User: The target is a putative N-acetyltransferase domain protein from Eubacteriales.

Target sequence: MQIKHFDTLPEDAVFIRKEVFVKEQGFKNEFDEKDNEAHFLVGYENGSPVATCRIFYDTAKSIYIFGRIAVLKPYRGTGLGSLLLTEAQSYVTAKNAAKIGISAQVRAAGFYETLGFVRQGEEYLEENCPHIYMEKTL

Starting minibinder: GVEPSPEMRELFAKLPEKTQRMLRALQDPNIDVDPEDFKEFEALFKSMSPEQQAAWLELAQEAAAAQQ

A model of the two together, with the target as the first chain:
């Protein structure tokens, strides 16, 4: 998988987020104002966009937040999500990040734990989907 | 990766689809799994040796790749 970096929301990331979060998972409010201040990664297989994530800095928490982490359905289960987040971690490490935060869907918390994230606090609902905040110390 | 044994390959093939899906969910987000089932599965998976963990993940990756 070739990974590309973007400082503005690319059409390839919009496509993947619509396919995964809107069409597949049914979220209504997928895009938000953080998209105007975030860094984006898109992973490609044979020139086709297959995975994406978003990185923004939360000034209130003084932490980089990873979010909108998506792999297209035909490409899941082979570790492309892990590879993408490893690149995202390298990006924020180069910016001297001490920690990374994620508002994770609970069903995906096990995946983030394999990457060294630790659950923080209680579960909460977003659009009727259980979430939990997680952090990784670098 | 770790090369799974013939015994593990046979055992993987007999796993319920739900269990195979949870092994894939450890490696990528966005796989539809019941959160309570996945929490129990994760606890079981973490109790395994690193060698067993690696072998199960390799088998799940092979199965996912064959569906492409």
């Amino acid at each position: 998988m070739q990974i590309k970096h973007f400082d503005t929301l690319p059409e390839d990331a919009v496509f993947i987020r619509k396919e995964v979060f809107v069409k597949e998972q049914g979220f209504k409010n997928e895009f938000d104002e953080k998209d105007n201040e975030a860094h984006f990664l898109v992973g490609y297989e044979n020139g086709s966009p297959v995975a994406t994530c978003r990185i923004f800095y939360d000034t209130a928490k003084s932490i980089y937040i990873f979010g909108r982490i998506a792999v297209l359905k035909p490409y899941r289960g082979t570790g492309l999500g892990s590879l993408l987040l490893t690149e995202a971690q390298s990006y924020v490490t180069a910016k001297n990040a001490a920690k990374i935060g994620i508002s994770a869907q609970v069903r995906a918390a096990g995946f983030y734990e394999t990457l060294g994230f630790v659950r923080q606090g209680e579960e909460y609902l977003e659009e009727n989907c259980p979430h939990i905040y997680m952090e990784k110390t670098l | 990766g770790v090369e799974p044994s013939p015994e593990m390959r046979e055992l993987f093939a007999k796993l319920p689809e739900k269990t195979q899906r949870m092994l894939r969910a450890l490696q990528d987000p966005n796989i539809d799994v019941d959160p309570e089932d996945f929490k129990e599965f994760e606890a079981l998976f973490k109790s395994m040796s690193p060698e067993q963990q690696a072998a199960w993940l390799e088998l799940a990756q092979e199965a996912a790749a064959a569906q492409q």

Advisor: None of these binders has been made or tested, so all structures and binding effects are predictions.

User: The first round swaps two binder loop residues, D28V and N30T. D28 hydrogen-bonds to the target backbone from G77 to G81, and N30 to that of I69 and V71. Does predicted binding rise?

Advisor: No, it falls, and the starting design remains the baseline. The variant has no reliable pose. Valine cannot make aspartate's side-chain hydrogen bonds and threonine may not reach asparagine's partners, so either swap could be responsible.

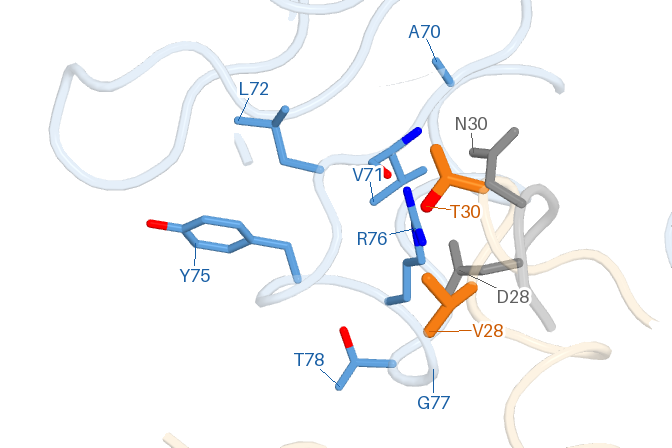
D28V and N30T overlaid on the earlier pose, with old side chains gray, new ones orange and target residues, including V71, R76 and G77, blue. Each close-up shows one of several predicted models, with close polar atoms joined by dashes; the text follows the consensus of the predictions, so the two can differ.

User: Binder Q27 makes a backbone hydrogen bond to target S82, and binder A64 rests against target G77. Could you check whether Q27W with A64T gives the target a stronger partner?

Advisor: No, a weaker one is predicted, with its placement uncertain. Both swaps add bulk, which may crowd the target's glycine-rich loop.

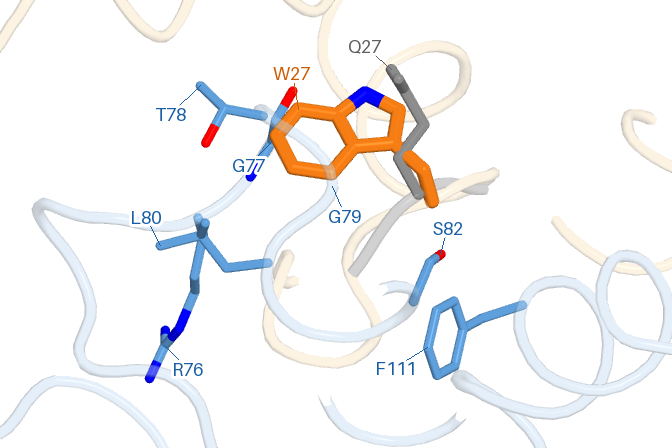
Q27W overlaid on the earlier pose, near target G77, G79, S82 and F111.

User: Would N30P with V33D count as affinity maturation? Binder N30 contacts target V20, I69, V71 and R76, while binder V33 only grazes target R107.

Advisor: No, predicted affinity erodes. No dependable pose emerges. Proline lacks both asparagine's amide and a backbone NH, which could cost hydrogen bonds, but V33D may also contribute.

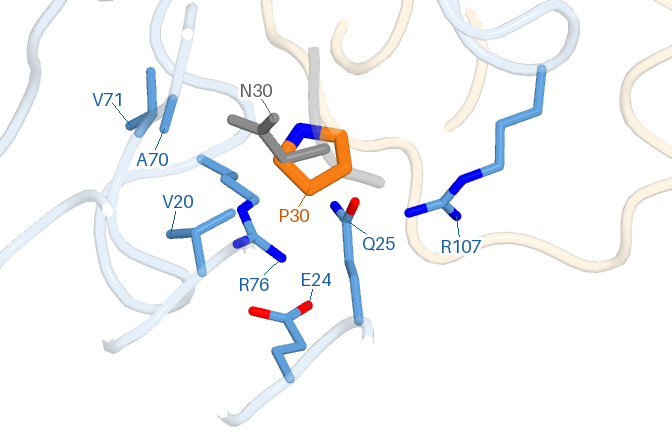
N30P with target V20, V71, R76 and R107.

User: Would N30L alone, replacing the amide that bonds to target I69 and V71, be expected to raise or lower binding?

Advisor: Lower it, most likely. The binder cannot be placed with confidence. Leucine is close to asparagine in size, so the likely cost is losing polar contacts with nothing to replace them.

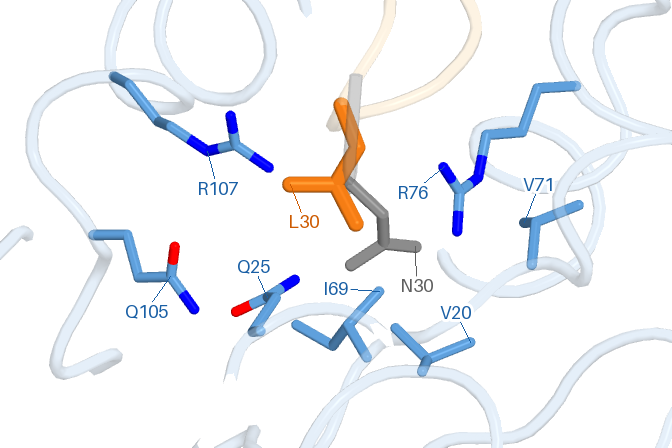
N30L with target V20, I69, V71 and R76.

User: Determine whether binding rises after Q27N with A60S. Binder Q27 has its backbone bond to target S82, and binder A60 brushes target G77.

Advisor: Yes, predicted binding rises, and this becomes the baseline. Binder N27 lies against target G77, which S60 still only brushes. Binder L26 gains packing against target G110, and binder E42 bonds to that glycine's backbone. A shorter residue at 27 may seat the helix better, though the two swaps' effects cannot be separated.

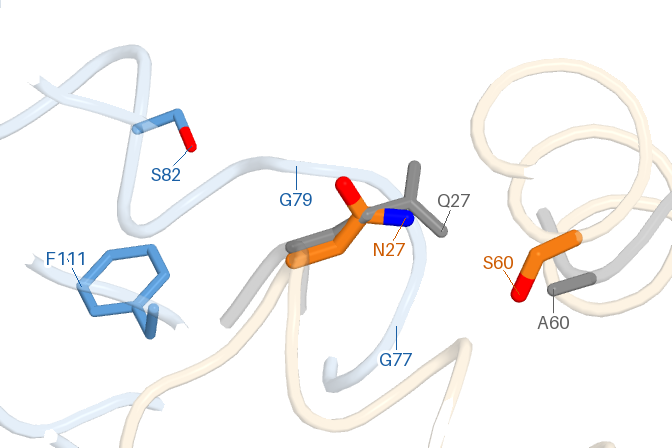
Q27N and A60S with target G77, G79, S82 and F111.

User: Binder P29 sits against target F111, and binder Q61 against target T78. Does P29Y with Q61I make a stronger partner?

Advisor: No, a far weaker one in the prediction, with no trustworthy pose. Tyrosine may be too large for proline's place and may loosen the binder loop, while isoleucine removes a polar tip at 61. Either could matter.

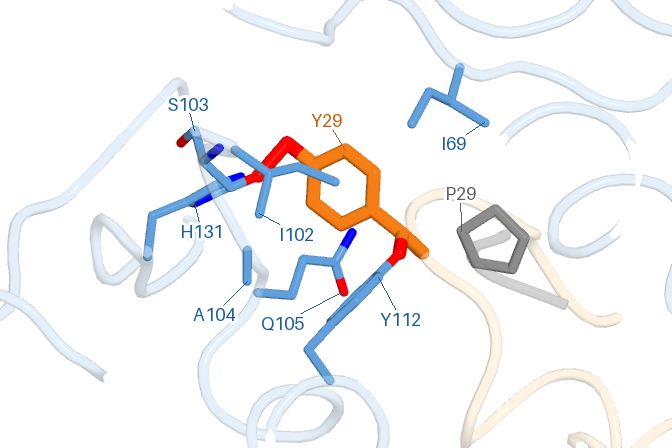
P29Y with target I69, A104, Q105 and Y112.

User: K39, in the binder's third helix, forms a salt bridge with target E123. Would K39I be an affinity-maturing swap?

Advisor: No, it erodes computed affinity. The new contacts are uncertain, but isoleucine cannot pair with glutamate, so the missing salt bridge is the probable cause.

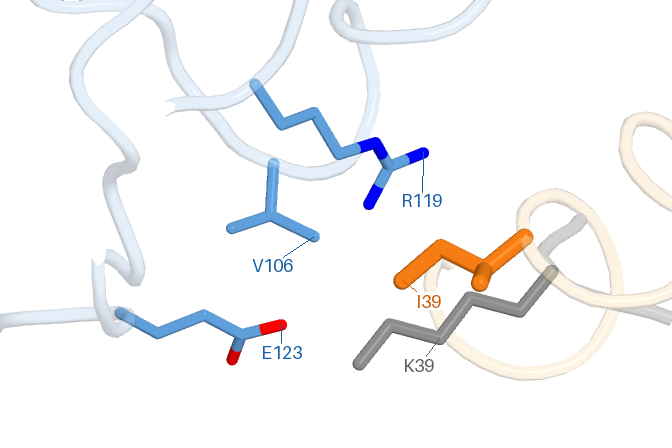
K39I overlaid on the earlier pose, near target V106, R119 and E123.

User: Binder L26 nestles against target G110 and T114, and binder A64 against target G77. Relative to the baseline, should L26I with A64F raise or lower binding?

Advisor: Lower it sharply, the predictions suggest, with no clear pose. Packing against glycine brings a side chain near the target backbone, perhaps leaving little room for isoleucine's early branch or phenylalanine's ring.

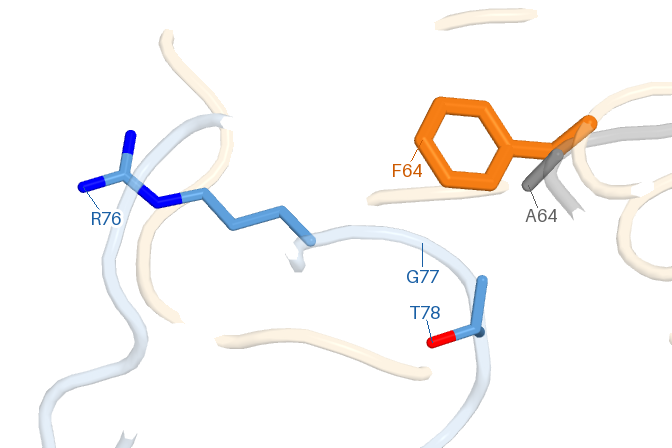
A64F with target R76, G77 and T78.

User: I31, in the binder loop, leans on target R76. Does binding rise after I31S?

Advisor: Yes, it is predicted to rise, and I31S is kept. Serine only skims target R107, while binder P29 gains contact with target I69. Binder D28 loses its bond to target G77, and binder D32 and F38 lose their salt bridge and packing, respectively, with target R107. A small polar residue may let the loop settle, but the contacts do not clearly explain the gain.

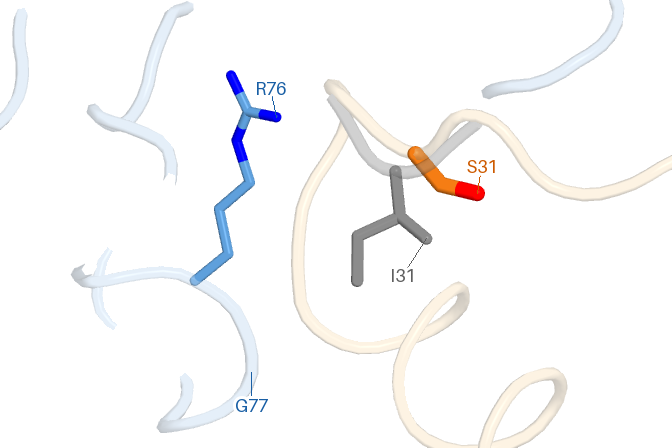
I31S with target R76 and G77.

User: Q61, in the binder's fourth helix, touches target T78. Could you check whether Q61K gives a stronger partner?

Advisor: Yes, a stronger one is predicted, and it becomes the baseline. K61 touches both T78 and G79 of the target. No salt bridge appears, so lysine's longer reach may matter more than its charge.

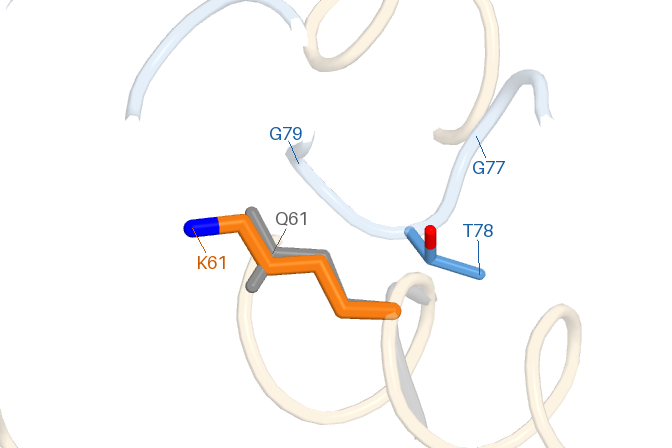
Q61K with target G77, T78 and G79.

User: Binder N27 lies against target G77. Would N27G mature affinity?

Advisor: No, modelled affinity erodes severely, and the pose is unresolved. Glycine removes the side chain and favors flexibility, so it may both sacrifice the contact and fray the end of the binder's second helix.

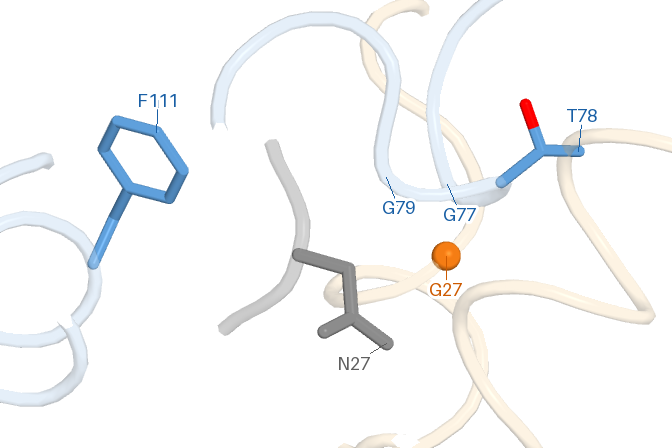
N27G overlaid on the earlier pose, near target G77, T78, G79 and F111.

User: Binder E42 forms a salt bridge with target R119 but sits near the like charge of target E113. Would E42Q be expected to raise or lower binding?

Advisor: Lower it, most likely. Q42 makes only glancing contact with target G110, E113 and R119, and binder K61 loses target G79. Removing the repulsion apparently does not repay the lost salt bridge when no firm contact replaces it.

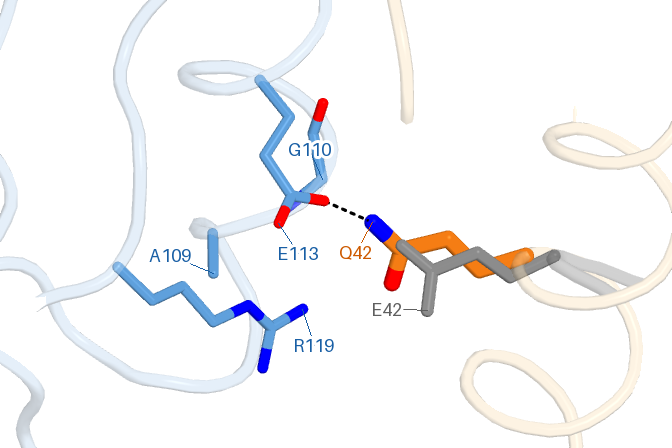
E42Q with target G110, E113 and R119.

User: This round pairs F38Q with E42M. Binder F38 now has no consistent target contact, and E42 still sits by target E113 and R119. Determine whether binding rises.

Advisor: Yes, computed binding rises, and both swaps carry forward. Q38 rests against target R107 and hydrogen-bonds to the backbone of R107 and G110, while M42 packs against G110. Binder R24, N27 and D28 also gain contacts with target G77, and binder K46 is no longer near the like charge of target R119. New bonds and packing plausibly outweigh the lost salt bridge, though neither swap can take sole credit.

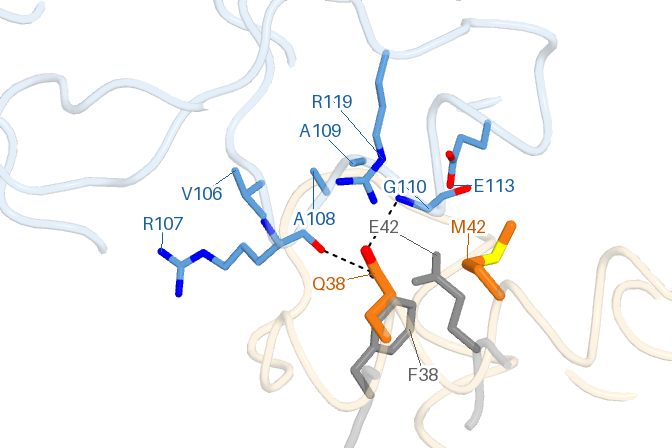
F38Q and E42M with target R107, G110, E113 and R119.

User: Binder L26 contacts target G110 and T114, and binder Q68 bonds to the target backbone at P74 and R76. Does L26Y with Q68N give a stronger partner?

Advisor: No, a much weaker one is predicted. Y26 keeps the same neighbors, but N68 scarcely reaches target P74 and T78. Binder R24, Q38 and K39 lose their links to target G77, G110 and E123, respectively. The ring may displace the binder, and the shorter amide seems unable to keep glutamine's bonds.

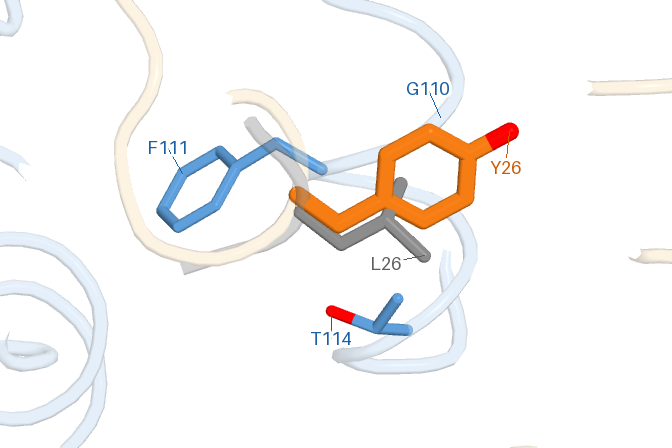
L26Y with target G110, F111 and T114.

User: Q20, in the binder's second helix, makes no lasting target contact. Would Q20K be considered affinity-maturing?

Advisor: Yes, it matures predicted affinity and joins the baseline. K20 has no stable contact either. Binder R24 gains a bond to the backbone of target R76 and binder P29 meets target G81, while binder R24, N27 and D28 each give up an interaction with target G77. The effect looks indirect, and its cause is unclear.

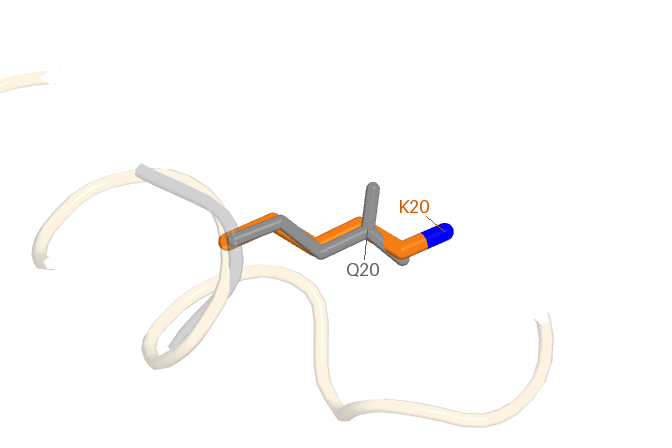
Q20K, with no target residue near enough to draw.

User: Binder L26 still rests on target G110 and T114. Relative to the baseline, would L26W raise or lower binding?

Advisor: Lower it, and by a large predicted margin. W26 keeps both contacts, and binder N30 gains a backbone bond to target R76. However, binder R24 loses its bond to R76, and binder P29 and P35 come away from target G81 and R107, respectively. The large ring probably acts as a wedge against the target helix.

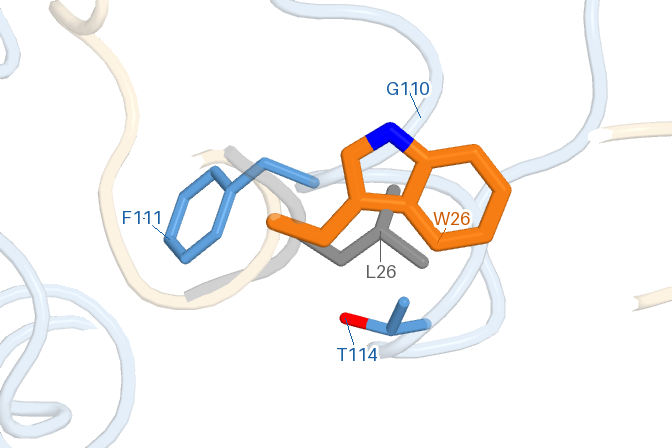
L26W with target G110, F111 and T114.

User: Binder N30 touches target V20, A70 and R76 and bonds to the backbone of I69 and V71, while binder A43 has no regular contact. Does binding rise after N30E with A43K?

Advisor: No, predicted binding stays about flat, so the baseline stands. E30 forms a salt bridge with target R76, and K43 finds no steady partner. Binder N27 and D28 gain bonds to the target backbone around G77, but binder P29 loses target I69, V71 and G81. The new polar contacts may roughly offset the losses.

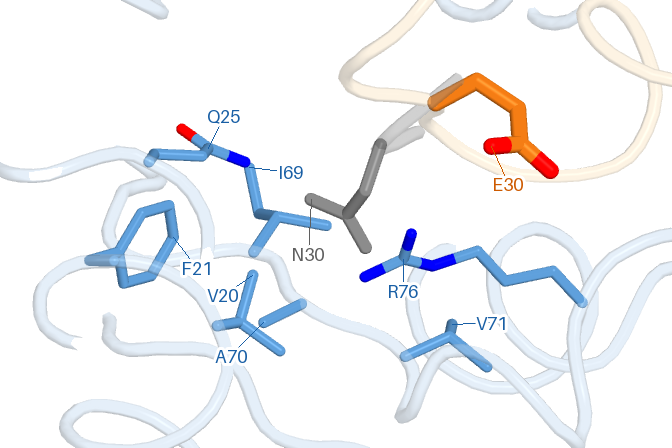
N30E with target V20, I69, V71 and R76.

User: Which design is best overall, and what does this target want?

Advisor: The best carries Q20K, Q27N, I31S, F38Q, E42M, A60S and Q61K. It is predicted to bind far better than the start, with a confidently modelled interface.

Its sequence: GVEPSPEMRELFAKLPEKTKRMLRALNDPNSDVDPEDQKEFMALFKSMSPEQQAAWLELSKEAAAAQQ

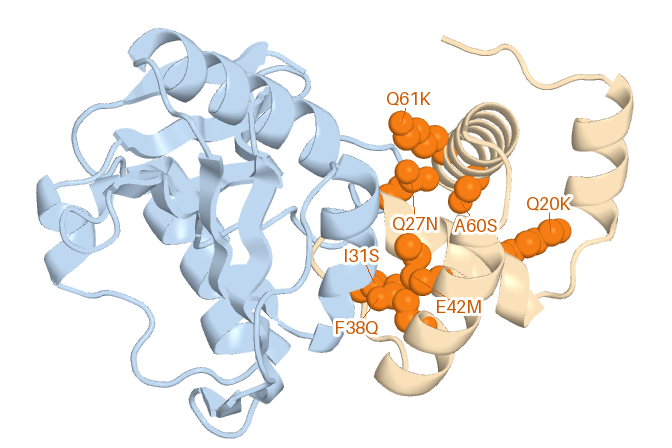
The final complex, with the target pale blue, the binder pale orange and side chains that differ from the start as orange spheres.

The predictions favor a closely fitted binder segment from 26 to 30. Leucine at 26 suits target G110 and T114, and asparagine at 27 suits target G77. Binder D28 lies against target R76, and compact P29 meets target I69, V71, G81 and F111. Position 30 prefers a polar group that finds a partner: asparagine bonds to the target backbone, while glutamate, seen only alongside A43K, pairs with target R76.

On one flank, the favored design forms salt bridges from binder D32, K39 and K46 to target R107, E123 and E113, respectively. Binder Q38 and M42 are favored as a pair, although Q38's hydrogen bonds are not evident in the final model. On the other flank, long K61, small A64 and the amide of Q68 follow the target loop from P74 to G79. Serine at 31 and lysine at 20 seem to help the binder indirectly.

The predictions argue against tryptophan at 26, glycine at 27, leucine at 30, and removing the charge at 39 or 42 without a compensating contact. Aromatic rings at 26, 27, 29 and 64 also fare poorly in paired swaps, where the blame is less certain.